A tryptophan on one of the target's helices lies at the centre of this site, with a methionine and a proline just before it and charged side chains around the rim. The target is a bacterial DUF2132 domain-containing protein, and the binder is a 79-residue minibinder. All structures here are models, and every verdict on binding is computed from them rather than measured.

Target sequence: MPAHPDEARDDNGYLIRELHGVKLAEILNYLVQHYGWQELDRLIRINCFANNPTIKSSLNFLRRMPWAREKVEQLYIDTRTDEVLRQQREGTKKAAGPEGAGGQQRVG

Starting binder: MNPEIRRLSDEELKRRIRELIVELERYAEEAPQFRRSVALFRRGVEEIEELTTSELQDQLQFMIELLEEIEEAIRRAAQ

The two are predicted to dock like this:
Amino acid sequence: MPAHPDEARDDNGYLIRELHGVKLAEILNYLVQHYGWQELDRLIRINCFANNPTIKSSLNFLRRMPWAREKVEQLYIDTRTDEVLRQQREGTKKAAGPEGAGGQQRVG
Amino acid sequence: MNPEIRRLSDEELKRRIRELIVELERYAEEAPQFRRSVALFRRGVEEIEELTTSELQDQLQFMIELLEEIEEAIRRAAQ
């Protein structure tokens, strides 16, 4: 058993903390809503995403095939990270847009 | 997908998968950054009898791609 739950790793050393409390079904649902099955198939290229894809059939495969689960989990982490960076850019753009015009920039 | 893979029977797919995992494990000794990925494929081999033909084809296709990545990494490290 791992020494601490927050520092638990899978059999291959991946830190589970980033996925704490997030079930594989929730991950897959999120990715399907975000990308759609067609784009998921292009990103990971697994037949279960191409041929008659369903959440159930995909979960069955992912639970049996840890290499495929890792690809899906990594895509989830990458997608959530990109969303955070986008939100930071939109917040910076919003703050810089109206107020930045009055700063050091010349009018006109 | 590699067209040759589509023509293999389930028994041939399973045989190729079992042979390739051994080869991947040998190469991972020289390229430690891949040991985790290879271990994940090894765990997948334990479920091989429950996979459909299409899933066997996926397993083999991705293992071949991983082998190519490992071989390239070993070549780069040797330069």

The binder faces that tryptophan, Trp67, with helices 3 and 4. The starting design is the first lead, and each trial modifies the current lead.

## Trial 1: Position 55

E55Y vs. the current lead (predicted binding): a large advantage to the lead. The binder's Glu55, on helix 4, packs against target Phe61 and forms a salt bridge with Arg64. The variant cannot be placed reliably, perhaps because tyrosine removes the charge and adds a bulky ring.

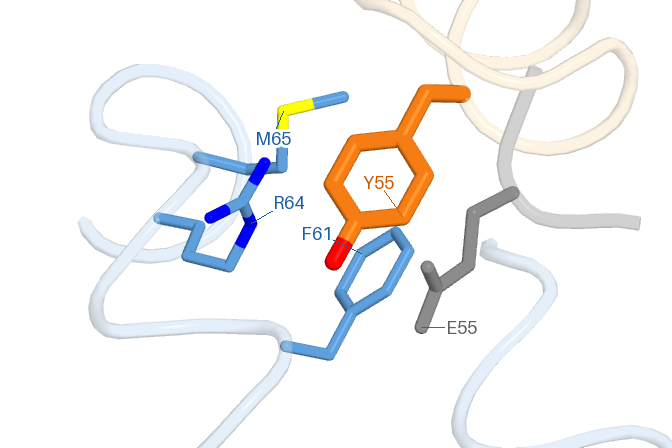
E55Y near target Phe61, Arg64 and Met65, with the old side chain gray, the new one orange and target residues blue. These views use one predicted model apiece and draw its polar contacts as dashes; the text follows the consensus of the predictions, so the two can differ.

## Trial 2: Positions 40, 43 and 59

Our model suggests that L40Q, R43N and Q59W together severely hinder recognition of the target. In the lead, Leu40 covers target Pro66, Trp67 and Glu70, Arg43 leans on Pro66, and Gln59 packs and hydrogen-bonds with Trp67. No dependable complex emerges, and the loss cannot be assigned to any one mutation.

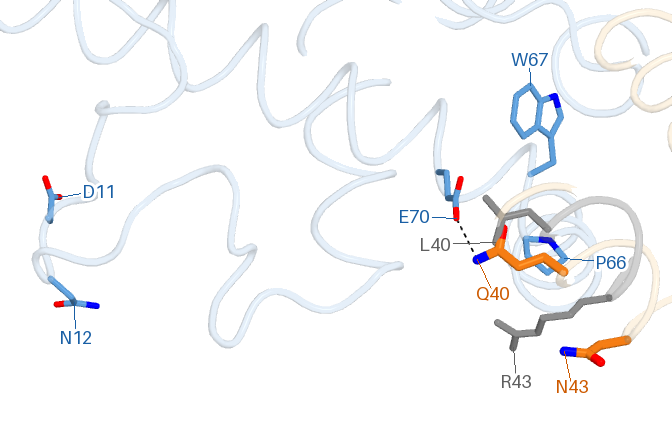
L40Q and R43N near target Pro66, Trp67 and Glu70.

## Trial 3: Position 58

Versus the current lead, D58E is predicted to bind worse. The binder's Asp58 packs on target Ile46 and Asn47, hydrogen-bonding to both the backbone and side chain of Asn47. Glutamate keeps the backbone bond and reaches Phe61, but gives up the side-chain bond and Ile46. Binder Ser54 also loses a backbone bond to Asn47. The extra methylene probably overshoots a closely fitted site.

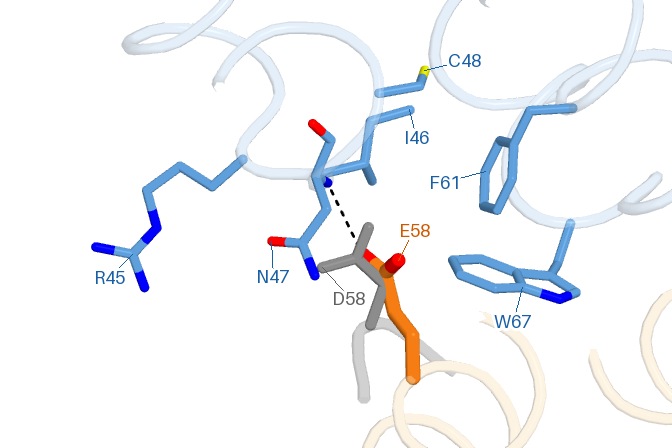
D58E beside target Ile46, Asn47 and Phe61.

## Trial 4: Position 62

F62T vs. the current lead (predicted binding): advantage to the lead. Phe62, on helix 4, spans target Arg45, Ile46, Trp67 and Lys71, whereas threonine reaches only Trp67. Ser54 again loses its backbone bond to Asn47. In this lead, nothing appears to compensate for the lost contacts.

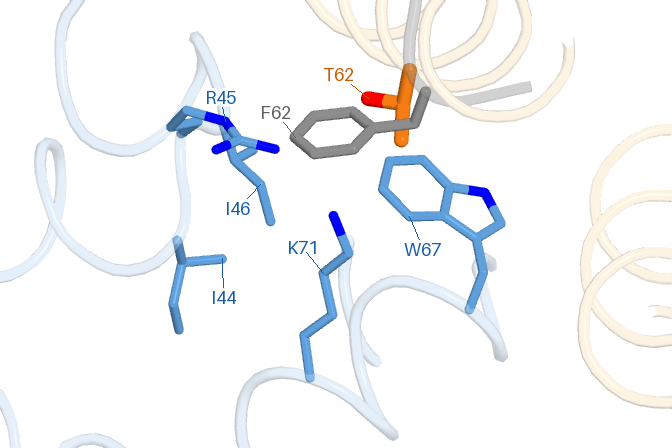
F62T among target Arg45, Ile46, Trp67 and Lys71.

## Trial 5: Position 39

Our model suggests that A39M has little effect on recognition. Neither side chain at this helix 3 position touches the target consistently, so the added hydrophobic surface seems to go unused. Alanine stays.

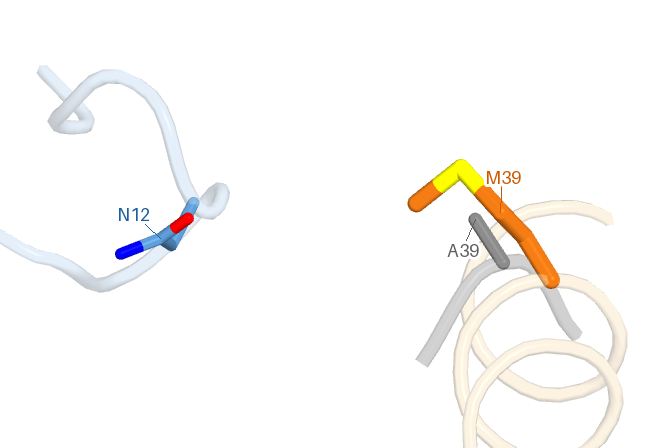
A39M with target Asn12.

## Trial 6: Position 41

Versus the current lead, F41M is expected to bind worse. Phenylalanine and methionine both pack against target Trp67 from helix 3, so the contacts do not explain the difference. A flexible, unbranched chain may fit the indole ring less snugly.

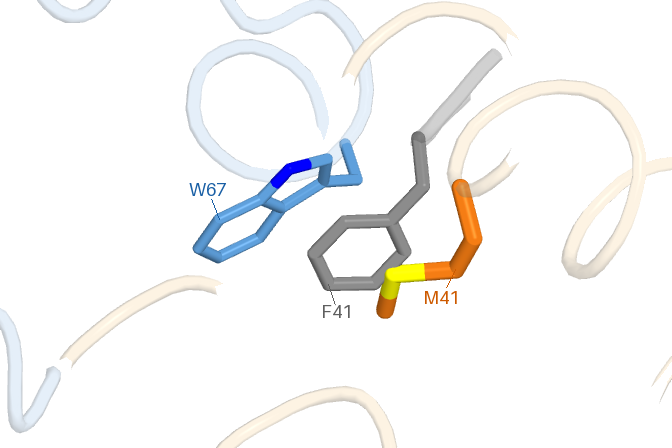
F41M beside target Trp67.

## Trial 7: Positions 37, 44 and 59

S37M, G44P and Q59T vs. the current lead (predicted binding): advantage to the variant, which becomes the lead. Ser37 had no lasting contact, but Met37 lies against target Trp67 and Glu70. Pro44 packs on Met65 and Pro66, which glycine only grazed. Thr59 surrenders glutamine's hydrogen bond and merely brushes Met65 and Trp67.

Elsewhere, binder Glu55 gains contact with Met65, and Ser54 loses its backbone bond to Asn47. Fuller nonpolar coverage plausibly outweighs the lost bonds, although the credit belongs to the mutations as a set.

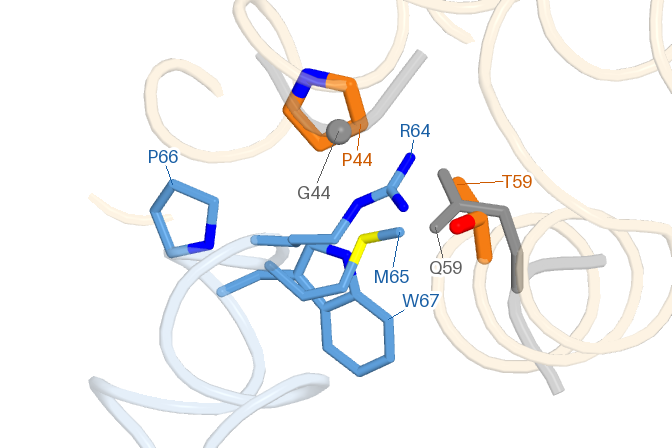
G44P and Q59T near target Met65, Pro66 and Trp67.

## Trial 8: Position 50

Our model suggests that E50Q leaves recognition about the same. Glu50, on helix 3, has a backbone hydrogen bond to target Arg64, while glutamine makes only glancing contact. Neither that bond nor the charge seems to matter much, and the lead is unchanged.

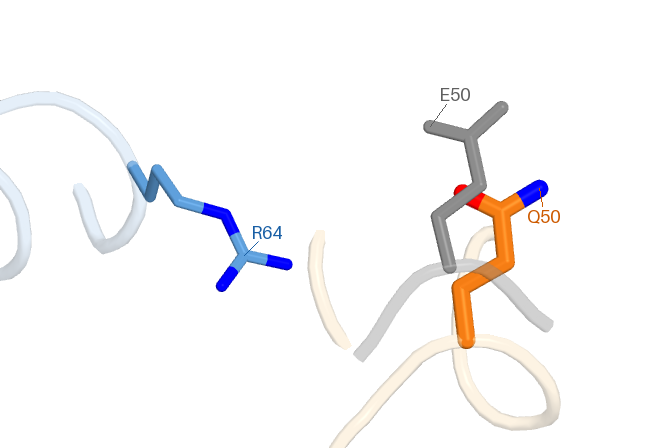
E50Q beside target Arg64.

## Trial 9: Positions 36, 55 and 62

Versus the current lead, the variant with R36A, E55D and F62K is predicted to bind about equally well. Ala36 drops the salt bridge to target Glu70, while Asp55 preserves the bridge to Arg64 and the packing on Phe61 and Met65. Lys62 still touches Trp67 and Lys71, but trades packing on Arg45 and Ile46 for a hydrogen bond to the Arg45 backbone. Binder Met37 leaves Trp67. Gains and losses may cancel, and none of these mutations is kept.

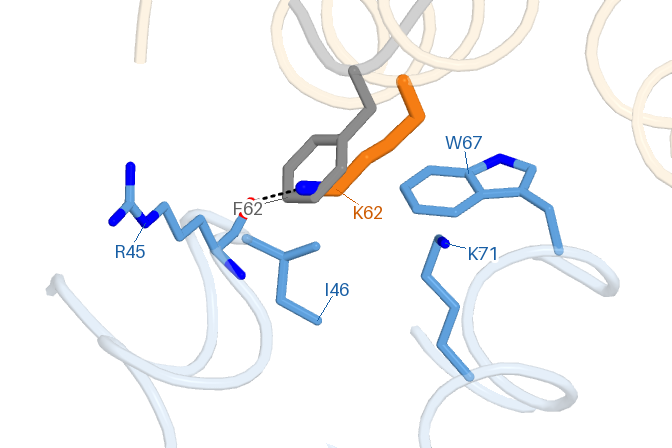
F62K among target Arg45, Ile46, Trp67 and Lys71.

## Trial 10: Positions 41, 55 and 58

F41R, E55S and D58N vs. the current lead (predicted binding): a wide margin for the lead. The variant has no credible docked arrangement. It puts a charge where Phe41 met target Trp67, removes the acid paired with Arg64, and neutralizes the aspartate bonded to Asn47. Any of these could contribute.

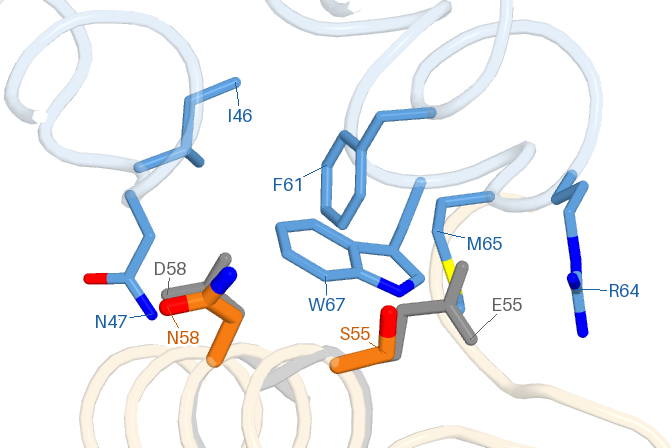
D58N and E55S, laid onto the lead's pose, near target Asn47, Phe61 and Arg64.

## Trial 11: Position 40

Our model suggests that L40Y hinders recognition. Tyrosine retains leucine's packing on target Pro66, Trp67 and Glu70 and even adds a hydrogen bond to Glu70. The contacts alone do not account for the decline, but this spot may prefer a compact, wholly nonpolar side chain.

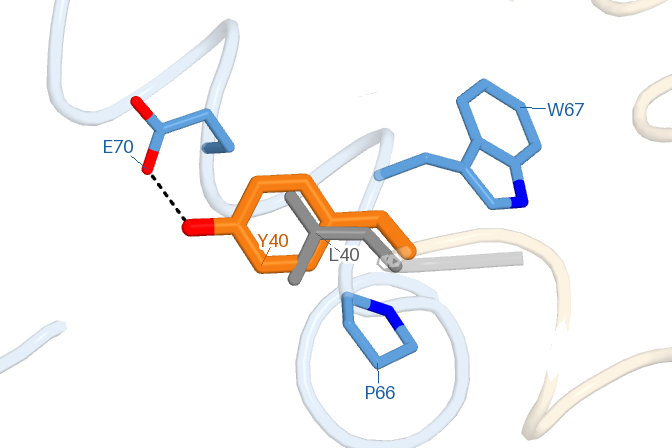
L40Y against target Pro66, Trp67 and Glu70.

## Trial 12: Position 40 again

Versus the current lead, L40E is predicted to bind far worse. Glutamate still packs on target Pro66 and Trp67, but brings a negative charge close to Glu70. Repulsion and the cost of burying a carboxylate probably overwhelm the backbone bond that binder Ser54 regains with Asn47.

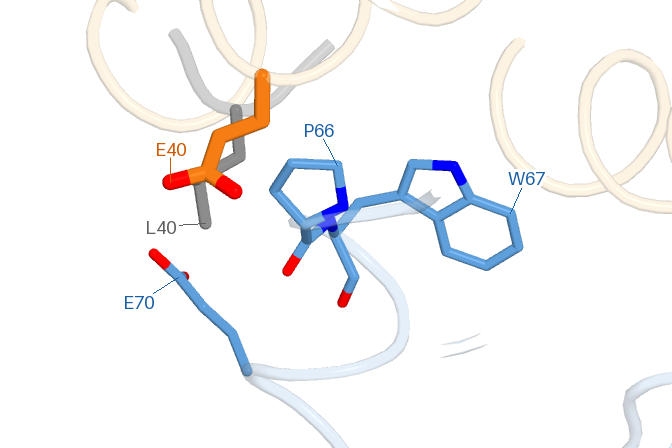
L40E near target Pro66, Trp67 and Glu70.

## Trial 13: Position 36

R36V vs. the current lead (predicted binding): essentially a tie. Valine loses the salt bridge to target Glu70 and finds no regular partner. As trial 9 hinted, this bridge seems dispensable, perhaps because water competes for it. Arg36 remains.

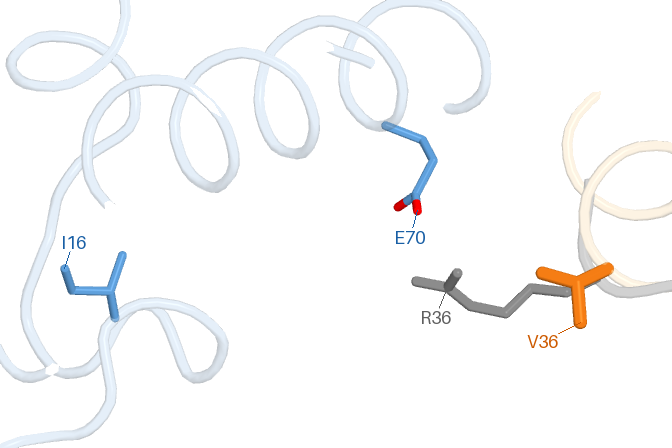
R36V with target Ile16 and Glu70.

## Trial 14: Position 41

Our model suggests that F41L enhances recognition, and the variant becomes the lead. Leucine packs on target Trp67, as phenylalanine does and methionine did in an earlier lead. Since all share that partner, the difference may lie in shape, with a compact, branched chain fitting best.

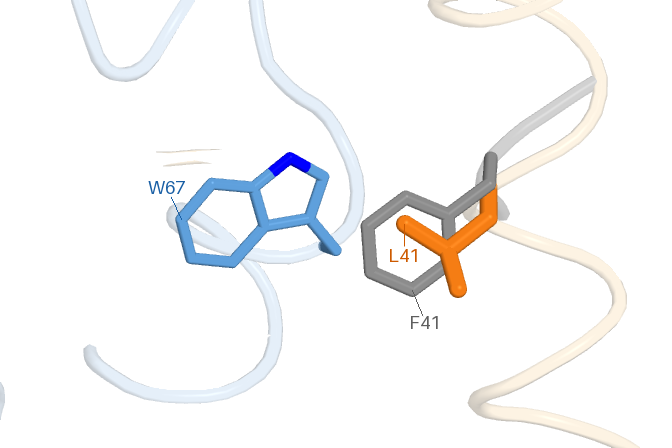
F41L beside target Trp67.

## Trial 15: Position 62

Versus the current lead, F62Y is expected to bind about as well. Phe62 now touches only target Trp67 and Lys71, and tyrosine does likewise. Its hydroxyl adds no hydrogen bond, and binder Met37 loses contact with Trp67 and Glu70. The mutation is not retained.

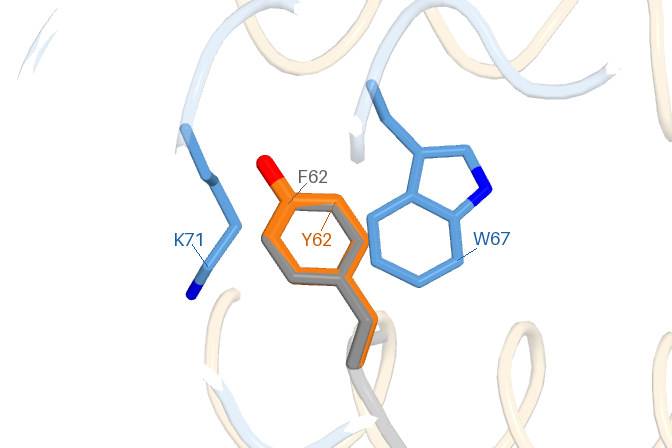
F62Y beside target Trp67 and Lys71.

## Trial 16: Positions 36, 37 and 55

R36I, M37Y and E55G vs. the current lead (predicted binding): the lead wins by a long way. The mutations remove salt bridges to target Glu70 and Arg64 and put a ring where Met37 met Trp67 and Glu70. The model finds no convincing placement. Since Arg36 was replaceable earlier, suspicion falls on the bulky tyrosine or on glycine, which lacks the acid and tends to weaken helices.

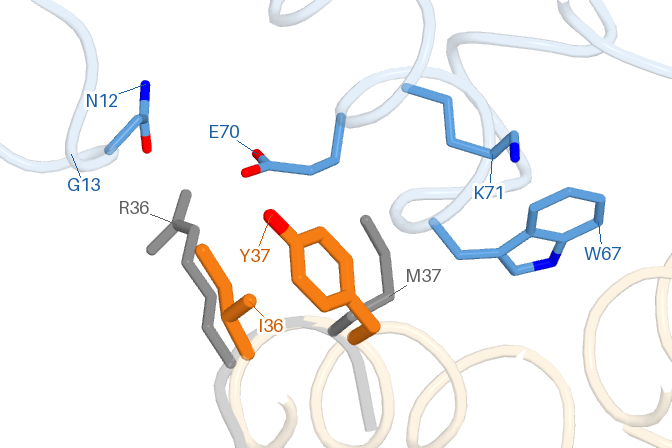
M37Y and R36I, laid onto the lead's pose, near target Trp67, Glu70 and Lys71.

## Trial 17: Position 62

Our model suggests that F62G improves recognition, making this variant the lead. Glycine only skims target Trp67, where the ring packed on Trp67 and Lys71, but other contacts shift. Binder Glu65 gains a salt bridge to Lys71, Pro44 moves from Pro66 to Trp67, and Leu51 leaves Met65.

Removing the side chain may let the binder settle differently. Smaller is not automatically better, since threonine was unfavorable in an earlier lead, where the ring had more partners to lose.

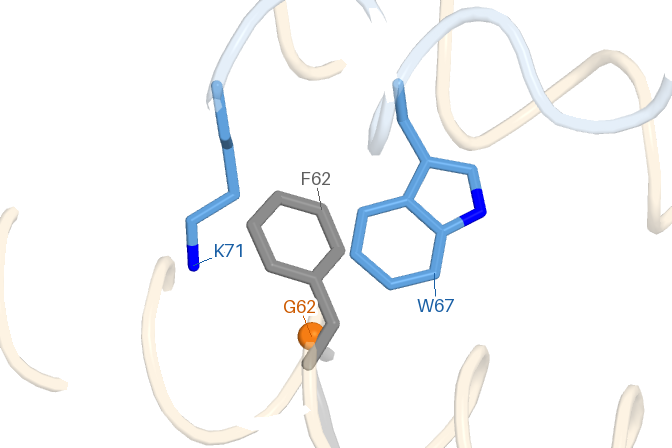
F62G beside target Trp67 and Lys71.

## Trial 18: Position 59

Versus the current lead, T59E is predicted to bind far worse. Thr59, on helix 4, only lightly touches target Trp67, yet the glutamate variant yields no trustworthy complex. A longer, charged side chain may be hard to accommodate beside the indole.

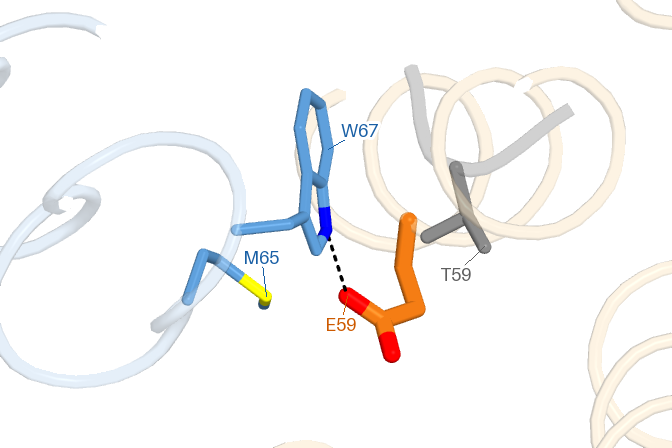
T59E near target Met65 and Trp67.

## What the target wants

The best design is the lead from trial 17. It carries S37M, F41L, G44P, Q59T and F62G, and is predicted to bind far better than the start, with a confidently modelled interface.

Final binder: MNPEIRRLSDEELKRRIRELIVELERYAEEAPQFRRMVALLRRPVEEIEELTTSELQDTLQGMIELLEEIEEAIRRAAQ

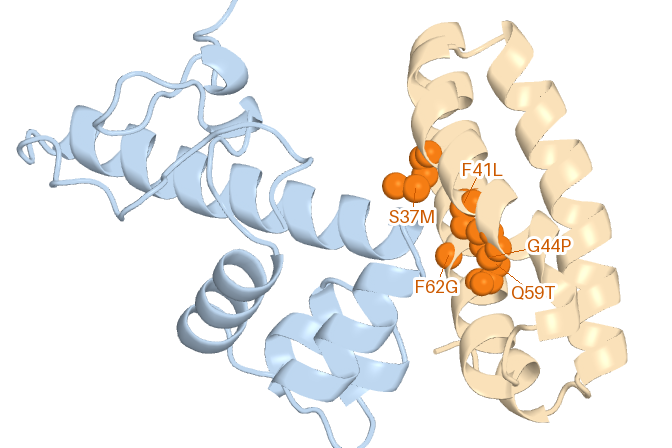
The final complex, with the target pale blue, the binder pale orange and side chains that differ from the start as orange spheres.

The predictions favor nonpolar coverage of target Met65, Pro66 and Trp67 by the binder's Met37, Leu40, Leu41 and Pro44. Leucine is the best residue tried at both 40 and 41, while Met37 and Pro44 are supported only jointly with Thr59.

On helix 4, they favor an acid at 55 to pair with target Arg64, and a short aspartate at 58 to fit against Ile46 and Asn47. Binder Ser54 and Gln57 also hydrogen-bond to Asn47. In the final setting, glycine is preferred at 62, accompanied by a salt bridge from binder Glu65 to target Lys71. Binder positions 36, 39 and 50 tolerate the substitutions tried.

The changes most clearly predicted to harm binding are an acid at 40 near target Glu70, an acid at 59 beside Trp67, and tyrosine at 55. Tyrosine at 40, methionine at 41, glutamate at 58 and, in the starting design, threonine at 62 are also disfavored.